The nanobody studied here covers a largely hydrophobic surface on an AMP-binding protein from Paenibacillus. Helices rich in leucine, isoleucine and phenylalanine form most of this site, joined by a few strand residues and a short polar loop. All structures here are computer models, and every effect on binding is predicted from them rather than measured.

Target sequence: MMLCETDLFYEGEKSQLLEVFNTTEASYSQETTIYQLFEEQVERTPDHIAVISGTEQVTYRELNARANRLARKLRKLGVTADNRVGLLAERSVEMIAGILGILKAGGAYVPIDPSYPQERITYMLDDSGSQWLVGNGHLLEKTAFAGQKLELREATV

Starting nanobody: EVQLVESGGGLVQPGGSLRLSCAASGRTSGILIMGWFRQAPGQEREFVALILLILDITDYSDSAKGRFTISRDNAKNTVYLQMNSLKPEDTGVYFCAAKSLSDGGKTYWGQGTQVTVSS

This is the structural model for those sequences.
């Protein structure tokens, strides 16, 4: 059997989640490993159900497609490495697509709990230096934010 | 500002089973990875199992594979470790751990729960 680059990835894959956990390096390295693990799972089991939320179920293939569409829109809006993107969403398939899309665009996601008072939400967005906010439309409408807003449902079509 | 609370430890005979639970509270929305480490007396803390919460992707130590299963509740931020076919070598303090991307990759630890496998 001839050695190739895929054999090296197999050995790295066995330790990837532990290595992400153990690293104290910048979040970029951790985020890269996380979306790579996701994409590898998509390659192995594209038609398996990845997420169930209420009555909605999505496969790895469909979740990846939604995340890719969001990532492309974020890049068009200027998201690059080390940029912070706020995420203000209720737990849902769209929220997971949002996390993956931000990571795929190269950004660092800043999760905001929608149950927080609006003053706290605004403070967290300002403190993090976020210039983009992705989330559910009804949550975005009531949040004061000077940067660009992007509705999850619109961004993942 | 994340608190992790373990439960489910105890005394069990060899070949027995235990189920550990870890509930996360506080600023949990940035936590993507949770799992379990253990420490026997006089030993360093060692990896047991990890789970990527948004996708249920798991990783296990060699000693845990085939005997232990990490899982999470649909309610989120709670993870379990089902330990079957326990051996005296599994004795130790089991620590829940969580990794947050939003806090610069900070790792949070619980206070631990004792597991003793003995006749």
């Amino acid at each position: 059997m001839m050695l190739c680059e895929t054999d090296l990835f197999y050995e790295g894959e066995k330790s990837q989640l532990l290595e992400v956990f153990n690293t104290t390096e910048a979040s970029y390295s951790q985020e890269t490993t996380i979306y790579q693990l996701f994409e590898e799972q998509v390659e192995r089991t594209p038609d398996h159900i990845a997420v169930i939320s209420g009555t909605e179920q999505v496969t790895y293939r469909e979740l990846n497609a939604r995340a890719n569409r969001l990532a492309r829109k974020l890049r068009k809006l200027g998201v690059t490495a080390d940029n912070r993107v706020g995420l203000l969403a209720e737990r849902s398939v769209e929220m997971i697509a949002g996390i993956l899309g931000i990571l795929k665009a190269g950004g660092a996601y800043v999760p905001i709990d929608p149950s927080y008072p609006q003053e706290r939400i605004t403070y967290m967005l300002d403190d993090s230096g976020s210039q983009w906010l992705v989330g559910n439309g009804h949550l975005l409408e009531k949040t004061a934010f000077a940067g660009q807003k992007l509705e999850l449902r619109e961004a993942t079509v | 500002e994340v608190q992790l609370v373990e439960s489910g430890g105890g005394l069990v005979q060899p070949g027995g089973s235990l189920r550990l639970s870890c509930a996360a509270s506080g600023r949990t929305s940035g936590i993507l990875i949770m799992g379990w480490f253990r420490q026997a007396p006089g030993q360093e803390r060692e990896f047991v199992a990890l789970i990527l919460l948004i996708l249920d992707i798991t990783d296990y130590s060699d000693s845990a594979k085939g005997r232990f299963t990490i899982s999470r509740d649909n309610a989120k931020n709670t993870v379990y470790l089902q330990m079957n076919s326990l051996k005296p070598e599994d004795t130790g303090v089991y620590f829940c751990a969580a990794k947050s991307l939003s806090d610069g990759g900070k790792t949070y630890w619980g206070q631990g729960t004792q597991v003793t496998v003995s006749s």

Numbering runs sequentially along each chain and follows no antibody scheme. At the start, the binder's framework and CDR3 surround target Phe21, its CDR2 reaches from target Leu17 to Phe38, Ile99 and Leu100, and its CDR1 meets target Tyr109 and Pro111. Each round is compared with the baseline, the best design so far.

## Round 1: Arg27Lys + Leu50Pro

Arg27Lys + Leu50Pro is predicted to bind worse than the starting design, which remains the baseline. Binder Arg27 only grazes the target, whereas Leu50 rests against target Leu17, Leu18 and Phe21. The variant cannot be placed reliably, but proline plausibly removes that packing and strains the CDR2 backbone.

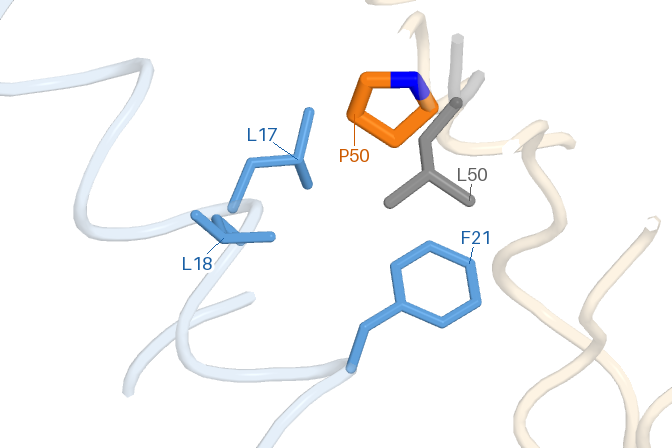
Leu50Pro, with the old side chain in gray, the new in orange, and target Leu17, Leu18 and Phe21 in blue. Throughout, dashed lines are the polar contacts of just the one model drawn; some don't hold up in repeat predictions, and the text doesn't count them.

## Round 2: Leu55Ile + Ala98Gly + Ser102Ala

With Leu55Ile + Ala98Gly + Ser102Ala, the nanobody is predicted to bind better, and all three enter the baseline. These positions keep their respective target neighbors, Phe38, Phe21 and Pro111, although position 55 loses a backbone hydrogen bond to target Tyr60. The benefit may be indirect: binder Phe47 reaches target Ser15, while binder Asp59 and Asn77 gain hydrogen bonds to the target's Leu17 backbone and Arg91.

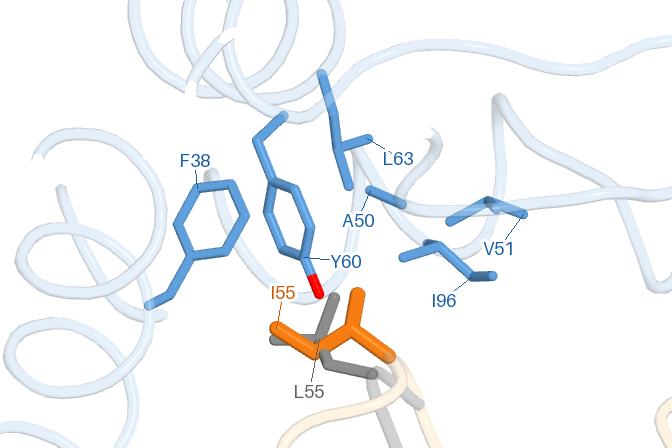
Leu55Ile among target Phe38, Val51, Tyr60 and Ile96.

## Round 3: Leu32Asp + Met34Ala

Leu32Asp + Met34Ala is predicted to bind much worse and is dropped. Binder position 32 trades packing against target Tyr109 for a salt bridge with target Arg91, and the nanobody shifts. Its position 34 has no stable target contact in either form, so shortening it may disturb CDR1's internal support. The two effects cannot be separated.

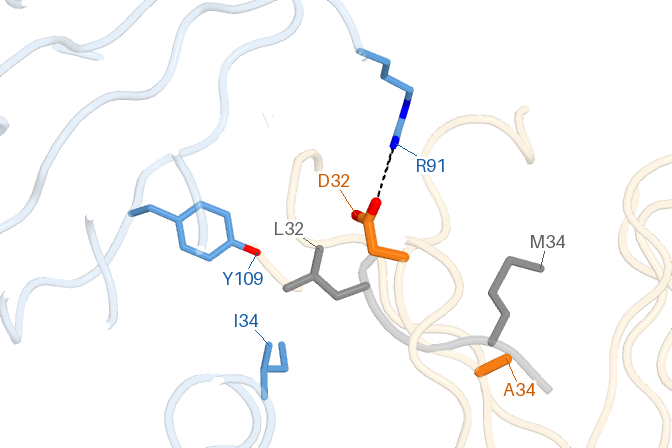
Leu32Asp + Met34Ala with target Ile34, Arg91 and Tyr109.

## Round 4: Ile55Phe + Ile57Ser

For Ile55Phe + Ile57Ser, predicted binding is far worse, so the baseline stays. The binder's two isoleucines lie against target Phe38 and Leu37. No dependable model of the new complex emerges, but a ring could crowd the first site while a small, polar serine leaves the second uncovered.

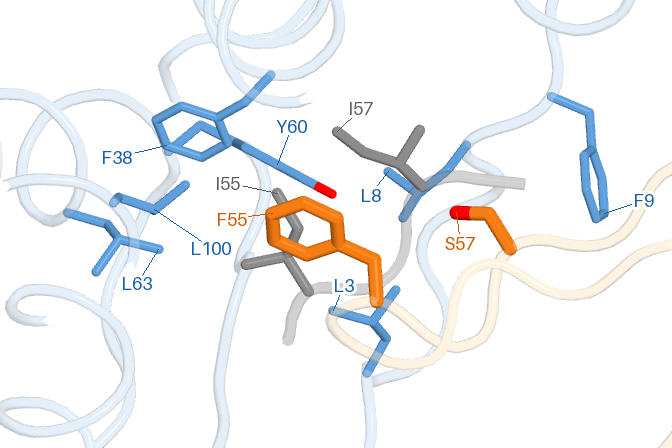
Ile55Phe + Ile57Ser with target Phe38, Tyr60, Leu63 and Leu100.

## Round 5: Gly30Ser + Ile54Leu

The Gly30Ser + Ile54Leu variant is predicted to bind worse and is set aside. Binder position 30 brushes target Pro111 either way. Binder Ile54 touches both Ile99 and Leu100 of the target, while leucine keeps only Ile99. The two side chains are equal in size, which suggests that shape matters here.

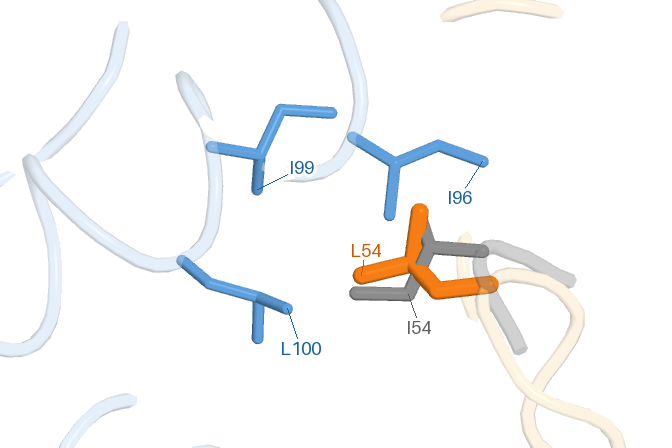
Ile54Leu beside target Ile96, Ile99 and Leu100.

## Round 6: Leu32Thr + Leu50Phe + Gly104Asp

Leu32Thr + Leu50Phe + Gly104Asp is predicted to bind far worse, and none is kept. With the variant's placement uncertain, only the old contacts offer clues. Threonine has less hydrophobic surface to lay against target Tyr109, and phenylalanine may not fit where leucine meets target Leu17, Leu18 and Phe21.

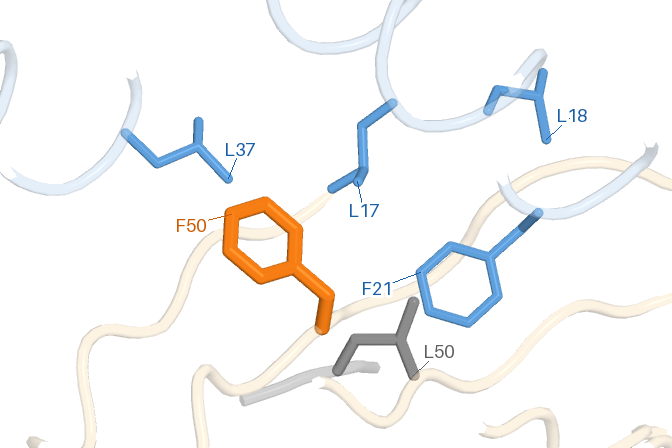
Leu50Phe with target Leu17, Leu18, Phe21 and Leu37.

## Round 7: Ile51Leu + Ala97Val

After Ile51Leu + Ala97Val, the design is predicted to bind much worse, leaving the baseline unchanged. Binder Ile51 hardly reaches the target, but Ala97 sits directly against target Phe21. Valine's extra methyl groups may crowd that ring, though there is no trustworthy structure to confirm it.

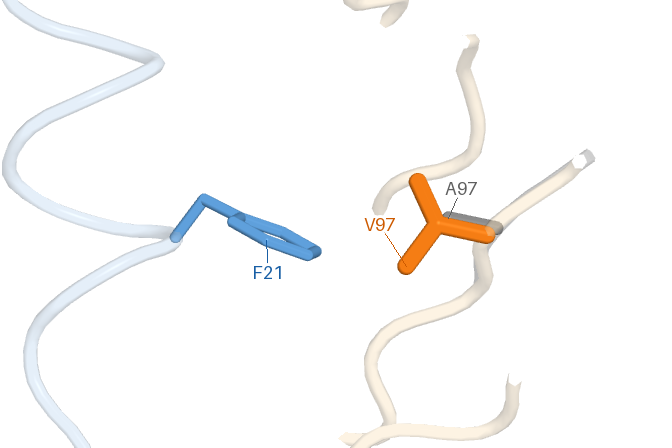
Ala97Val next to target Phe21.

## Round 8: Leu52Asn + Ile54Leu

Leu52Asn + Ile54Leu is predicted to bind far worse and is discarded. Binder Leu52 bridges target Leu17 and Ile34, nonpolar side chains that offer an amide no hydrogen bonds. The variant finds no convincing bound position. Since Ile54Leu also appears in the milder loss of round 5, asparagine probably adds to the damage.

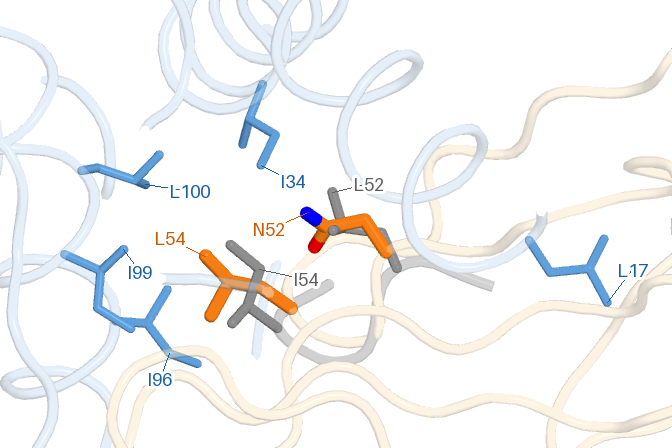
Leu52Asn + Ile54Leu with target Leu17, Ile34, Ile99 and Leu100.

## Round 9: Leu52Ile + Gly98Trp + Lys99Asn

Leu52Ile + Gly98Trp + Lys99Asn makes predicted binding much worse, and the baseline holds. Binder Lys99 lies along target Phe21 and hydrogen-bonds to the target backbone at Phe21 and Thr23. Asparagine is probably too short to do both jobs, and tryptophan adds considerable bulk next door. The new arrangement is too uncertain to tell which matters.

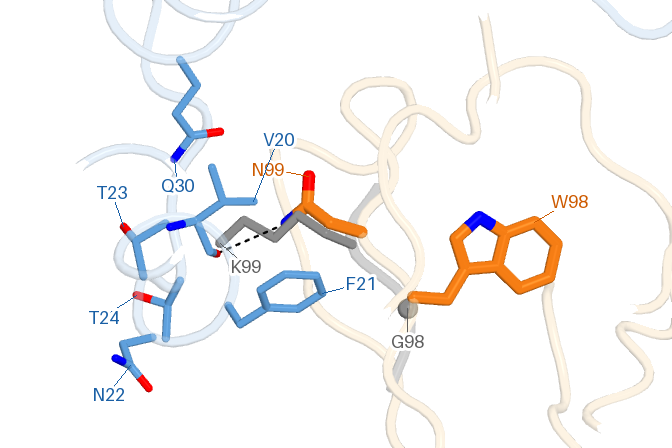
Gly98Trp + Lys99Asn near target Val20, Phe21, Asn22 and Thr23.

## Round 10: Arg27Asp + Leu52Tyr + Gly98Met

A nanobody carrying Arg27Asp + Leu52Tyr + Gly98Met is predicted to bind far worse and is not retained. Aspartate should relieve repulsion between binder Arg27 and target Arg120. Any such benefit may be outweighed by bulkier side chains near target Leu17, Ile34 and Phe21, although no reliable complex shows this.

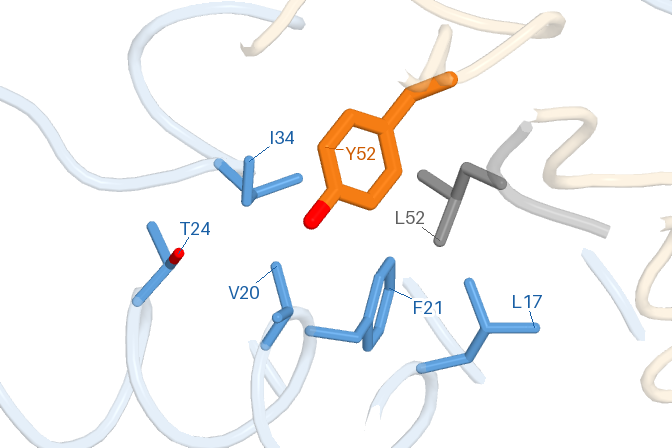
Leu52Tyr with target Leu17, Val20, Phe21 and Ile34.

## Round 11: Leu32Asp + Ile54Phe + Asp103Ala

Leu32Asp + Ile54Phe + Asp103Ala is predicted to bind better and becomes the baseline. The nanobody shifts, its Asp32 hydrogen-bonds to target Tyr109, and its Phe54 covers both target Ile99 and Leu100. Binder position 103, previously without a steady partner, now touches target Arg84 and forms a backbone-to-backbone hydrogen bond with target Tyr109.

Leu32Asp also appears in round 3, with a different target partner and the opposite result. A substitution therefore has to be judged together with its companions.

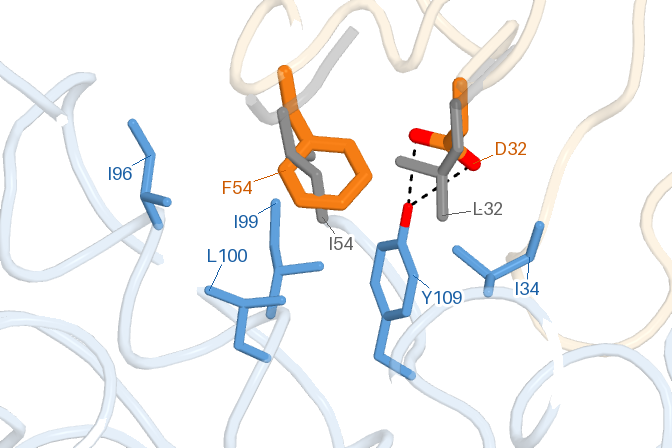
Leu32Asp + Ile54Phe with target Ile96, Ile99, Leu100 and Tyr109.

## Round 12: Asp32Asn + Ala97Leu + Gly105Val

With Asp32Asn + Ala97Leu + Gly105Val, the design is predicted to bind worse, so the baseline stands. Asparagine preserves the hydrogen bond to target Tyr109. However, the binder moves, its Leu97 loses target Phe21, and its Phe37 leaves target Leu17 and Leu18. As in round 7, position 97 seems short of room.

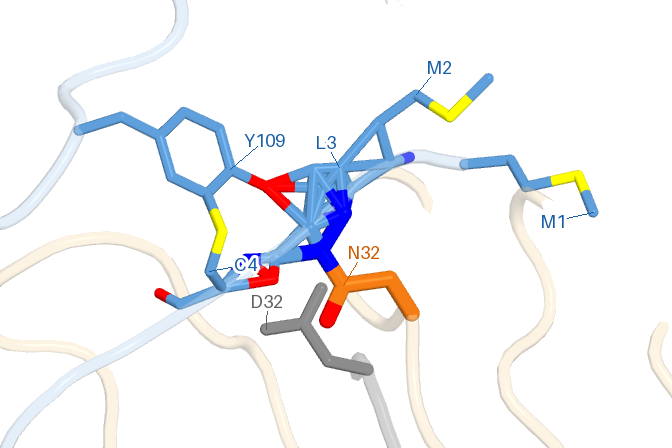
Asp32Asn with target Tyr109 and Met1 through Cys4.

## Round 13: Met34Ile + Gly35Asn + Leu50Tyr

Met34Ile + Gly35Asn + Leu50Tyr is predicted to bind much worse and goes no further. Locally little looks amiss: tyrosine keeps target Leu17 and Leu37, and asparagine meets target Phe21. Elsewhere, binder Ile33 and Leu52 both lose target Ile34, and binder Phe54 loses target Ile99. Added bulk may loosen the neighboring packing.

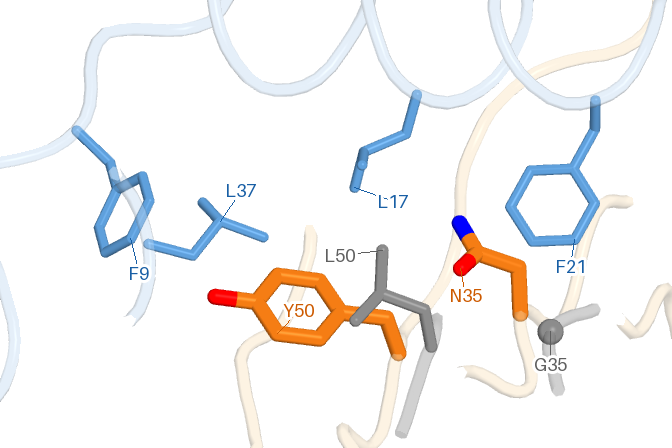
Gly35Asn + Leu50Tyr with target Phe9, Leu17, Phe21 and Leu37.

## Round 14: Ile33Leu + Ile57Trp + Ala102Trp

For Ile33Leu + Ile57Trp + Ala102Trp, the prediction is far worse binding, and the baseline is kept. Both tryptophans make broad contacts, with binder Trp102 even hydrogen-bonding to target Asp113. Yet the nanobody is displaced: its Leu50 loses target Leu37, its Leu52 loses target Ile34, and its Asp32 switches from target Tyr109 to Arg91. The new contacts apparently cannot replace the old fit.

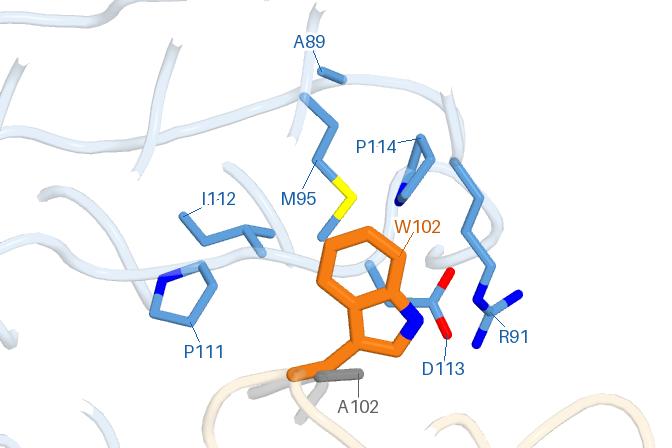
Ala102Trp, with the old binder overlaid on the new pose, near target Arg91, Met95, Pro111 and Asp113.

## Round 15: Ile57Leu + Asp59His

The Ile57Leu + Asp59His variant is predicted to bind better, and both substitutions are carried forward. Histidine stays against target Leu37 and adds a hydrogen bond to target Glu13, an acidic partner poorly suited to aspartate. Leucine keeps target Phe38 and Gln41 but gives up Tyr60. The new bond is a plausible cause, though neither substitution is tested alone.

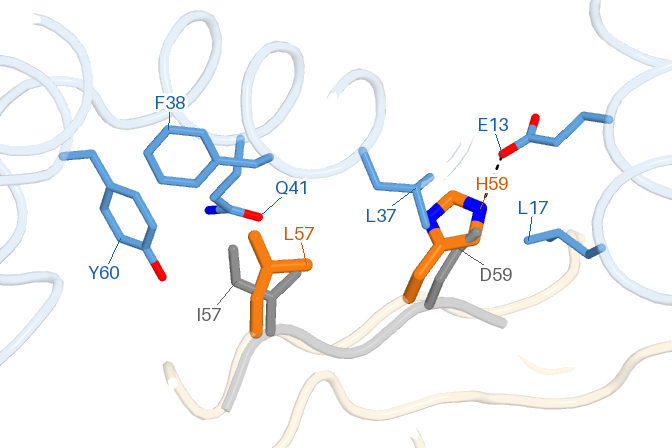
Ile57Leu + Asp59His with target Glu13, Leu37, Phe38 and Gln41.

## Round 16: His59Asp + Ala102Ser + Ala103Gly

His59Asp + Ala102Ser + Ala103Gly is predicted to bind much worse and is rejected. Aspartate gains a salt bridge with target Lys14 but forfeits the bond to target Glu13. In CDR3, both positions lose their hold on target Tyr109, and glycine only skims target Arg84. The alanines may help seat this loop against the target's strands.

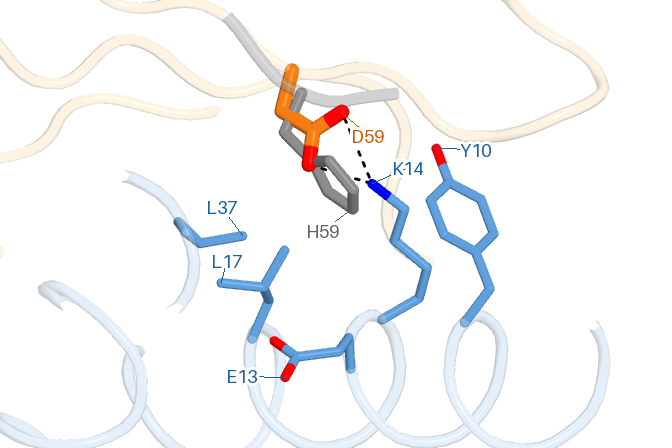
His59Asp near target Glu13, Lys14, Leu17 and Leu37.

## Round 17: Ile55Thr + His59Phe + Gly105Phe

After Ile55Thr + His59Phe + Gly105Phe, predicted binding is far worse, and the baseline remains. Threonine makes only glancing contact with target Phe38 and Ile96, and binder Phe59 cannot hydrogen-bond to target Glu13. The nanobody shifts and its Phe105 reaches target Glu25, Ala26 and Glu31, a mostly acidic patch that probably offers little compensation.

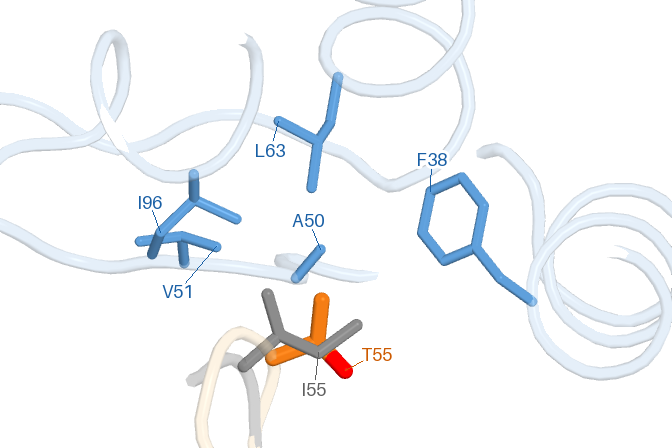
Ile55Thr among target Phe38, Val51, Leu63 and Ile96.

## Round 18: Ile55Phe + Thr58Val + Gly105Asp

Ile55Phe + Thr58Val + Gly105Asp is predicted to bind much worse and is not adopted. Contacts at binder positions 58 and 105 hardly change. The new ring extends to target Val51, Leu63 and Leu100, but binder Phe54 loses target Leu100 and binder Leu57 loses target Phe38. Together with round 4, this suggests that phenylalanine here competes with its own neighbors.

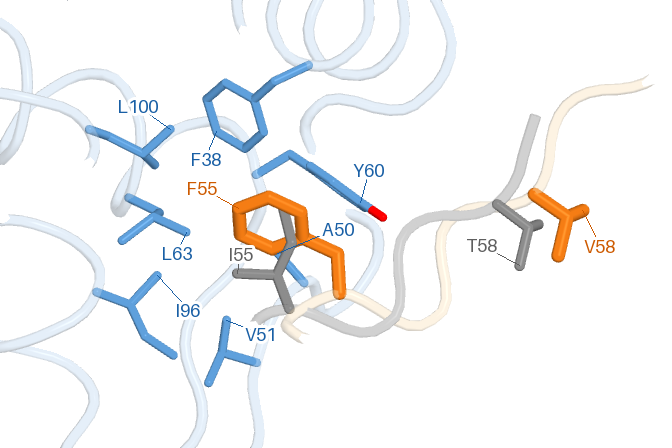
Ile55Phe + Thr58Val with target Phe38, Val51, Leu63, Ile96 and Leu100.

## The resulting design

The best design is the baseline from round 15, which is predicted to bind far better than the start and has a confidently modelled interface. It carries Leu32Asp + Ile54Phe + Leu55Ile + Ile57Leu + Asp59His + Ala98Gly + Ser102Ala + Asp103Ala.

Final nanobody: EVQLVESGGGLVQPGGSLRLSCAASGRTSGIDIMGWFRQAPGQEREFVALILLFIDLTHYSDSAKGRFTISRDNAKNTVYLQMNSLKPEDTGVYFCAGKSLAAGGKTYWGQGTQVTVSS

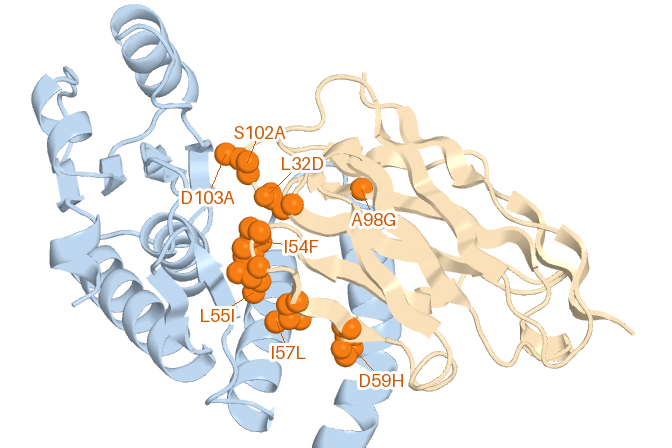
The final complex, with the target in pale blue, the binder in pale orange and the substituted side chains as orange spheres.

## What this target wants from a binder

The predictions favor a close hydrophobic fit around target Leu17, Leu18 and Phe21, supplied by binder Phe37, Phe47, Leu50, Trp109 and a small Ala97. Binder Lys99 and Thr107 add hydrogen bonds to the nearby target backbone. Target Ile34 suits aliphatic side chains at binder positions 33, 52 and 101. The target's Ile96, Ile99 and Leu100 accept an aromatic ring at binder position 54, while its Phe38 is best served by isoleucine at binder position 55 and leucine at 57.

Around this core, the favored design pairs binder His59 with target Glu13 and binder Asp32 with target Tyr109. It also sets alanines at binder positions 102 and 103 against the target's strands.

Because substitutions always come in groups, individual preferences remain inferences. The predictions argue against enlarging binder positions 97 and 98, placing aromatic rings at 50, 52 or 55, and making the hydrophobic CDR2 contacts polar. They tend to favor a new contact when the existing hydrophobic packing largely survives it.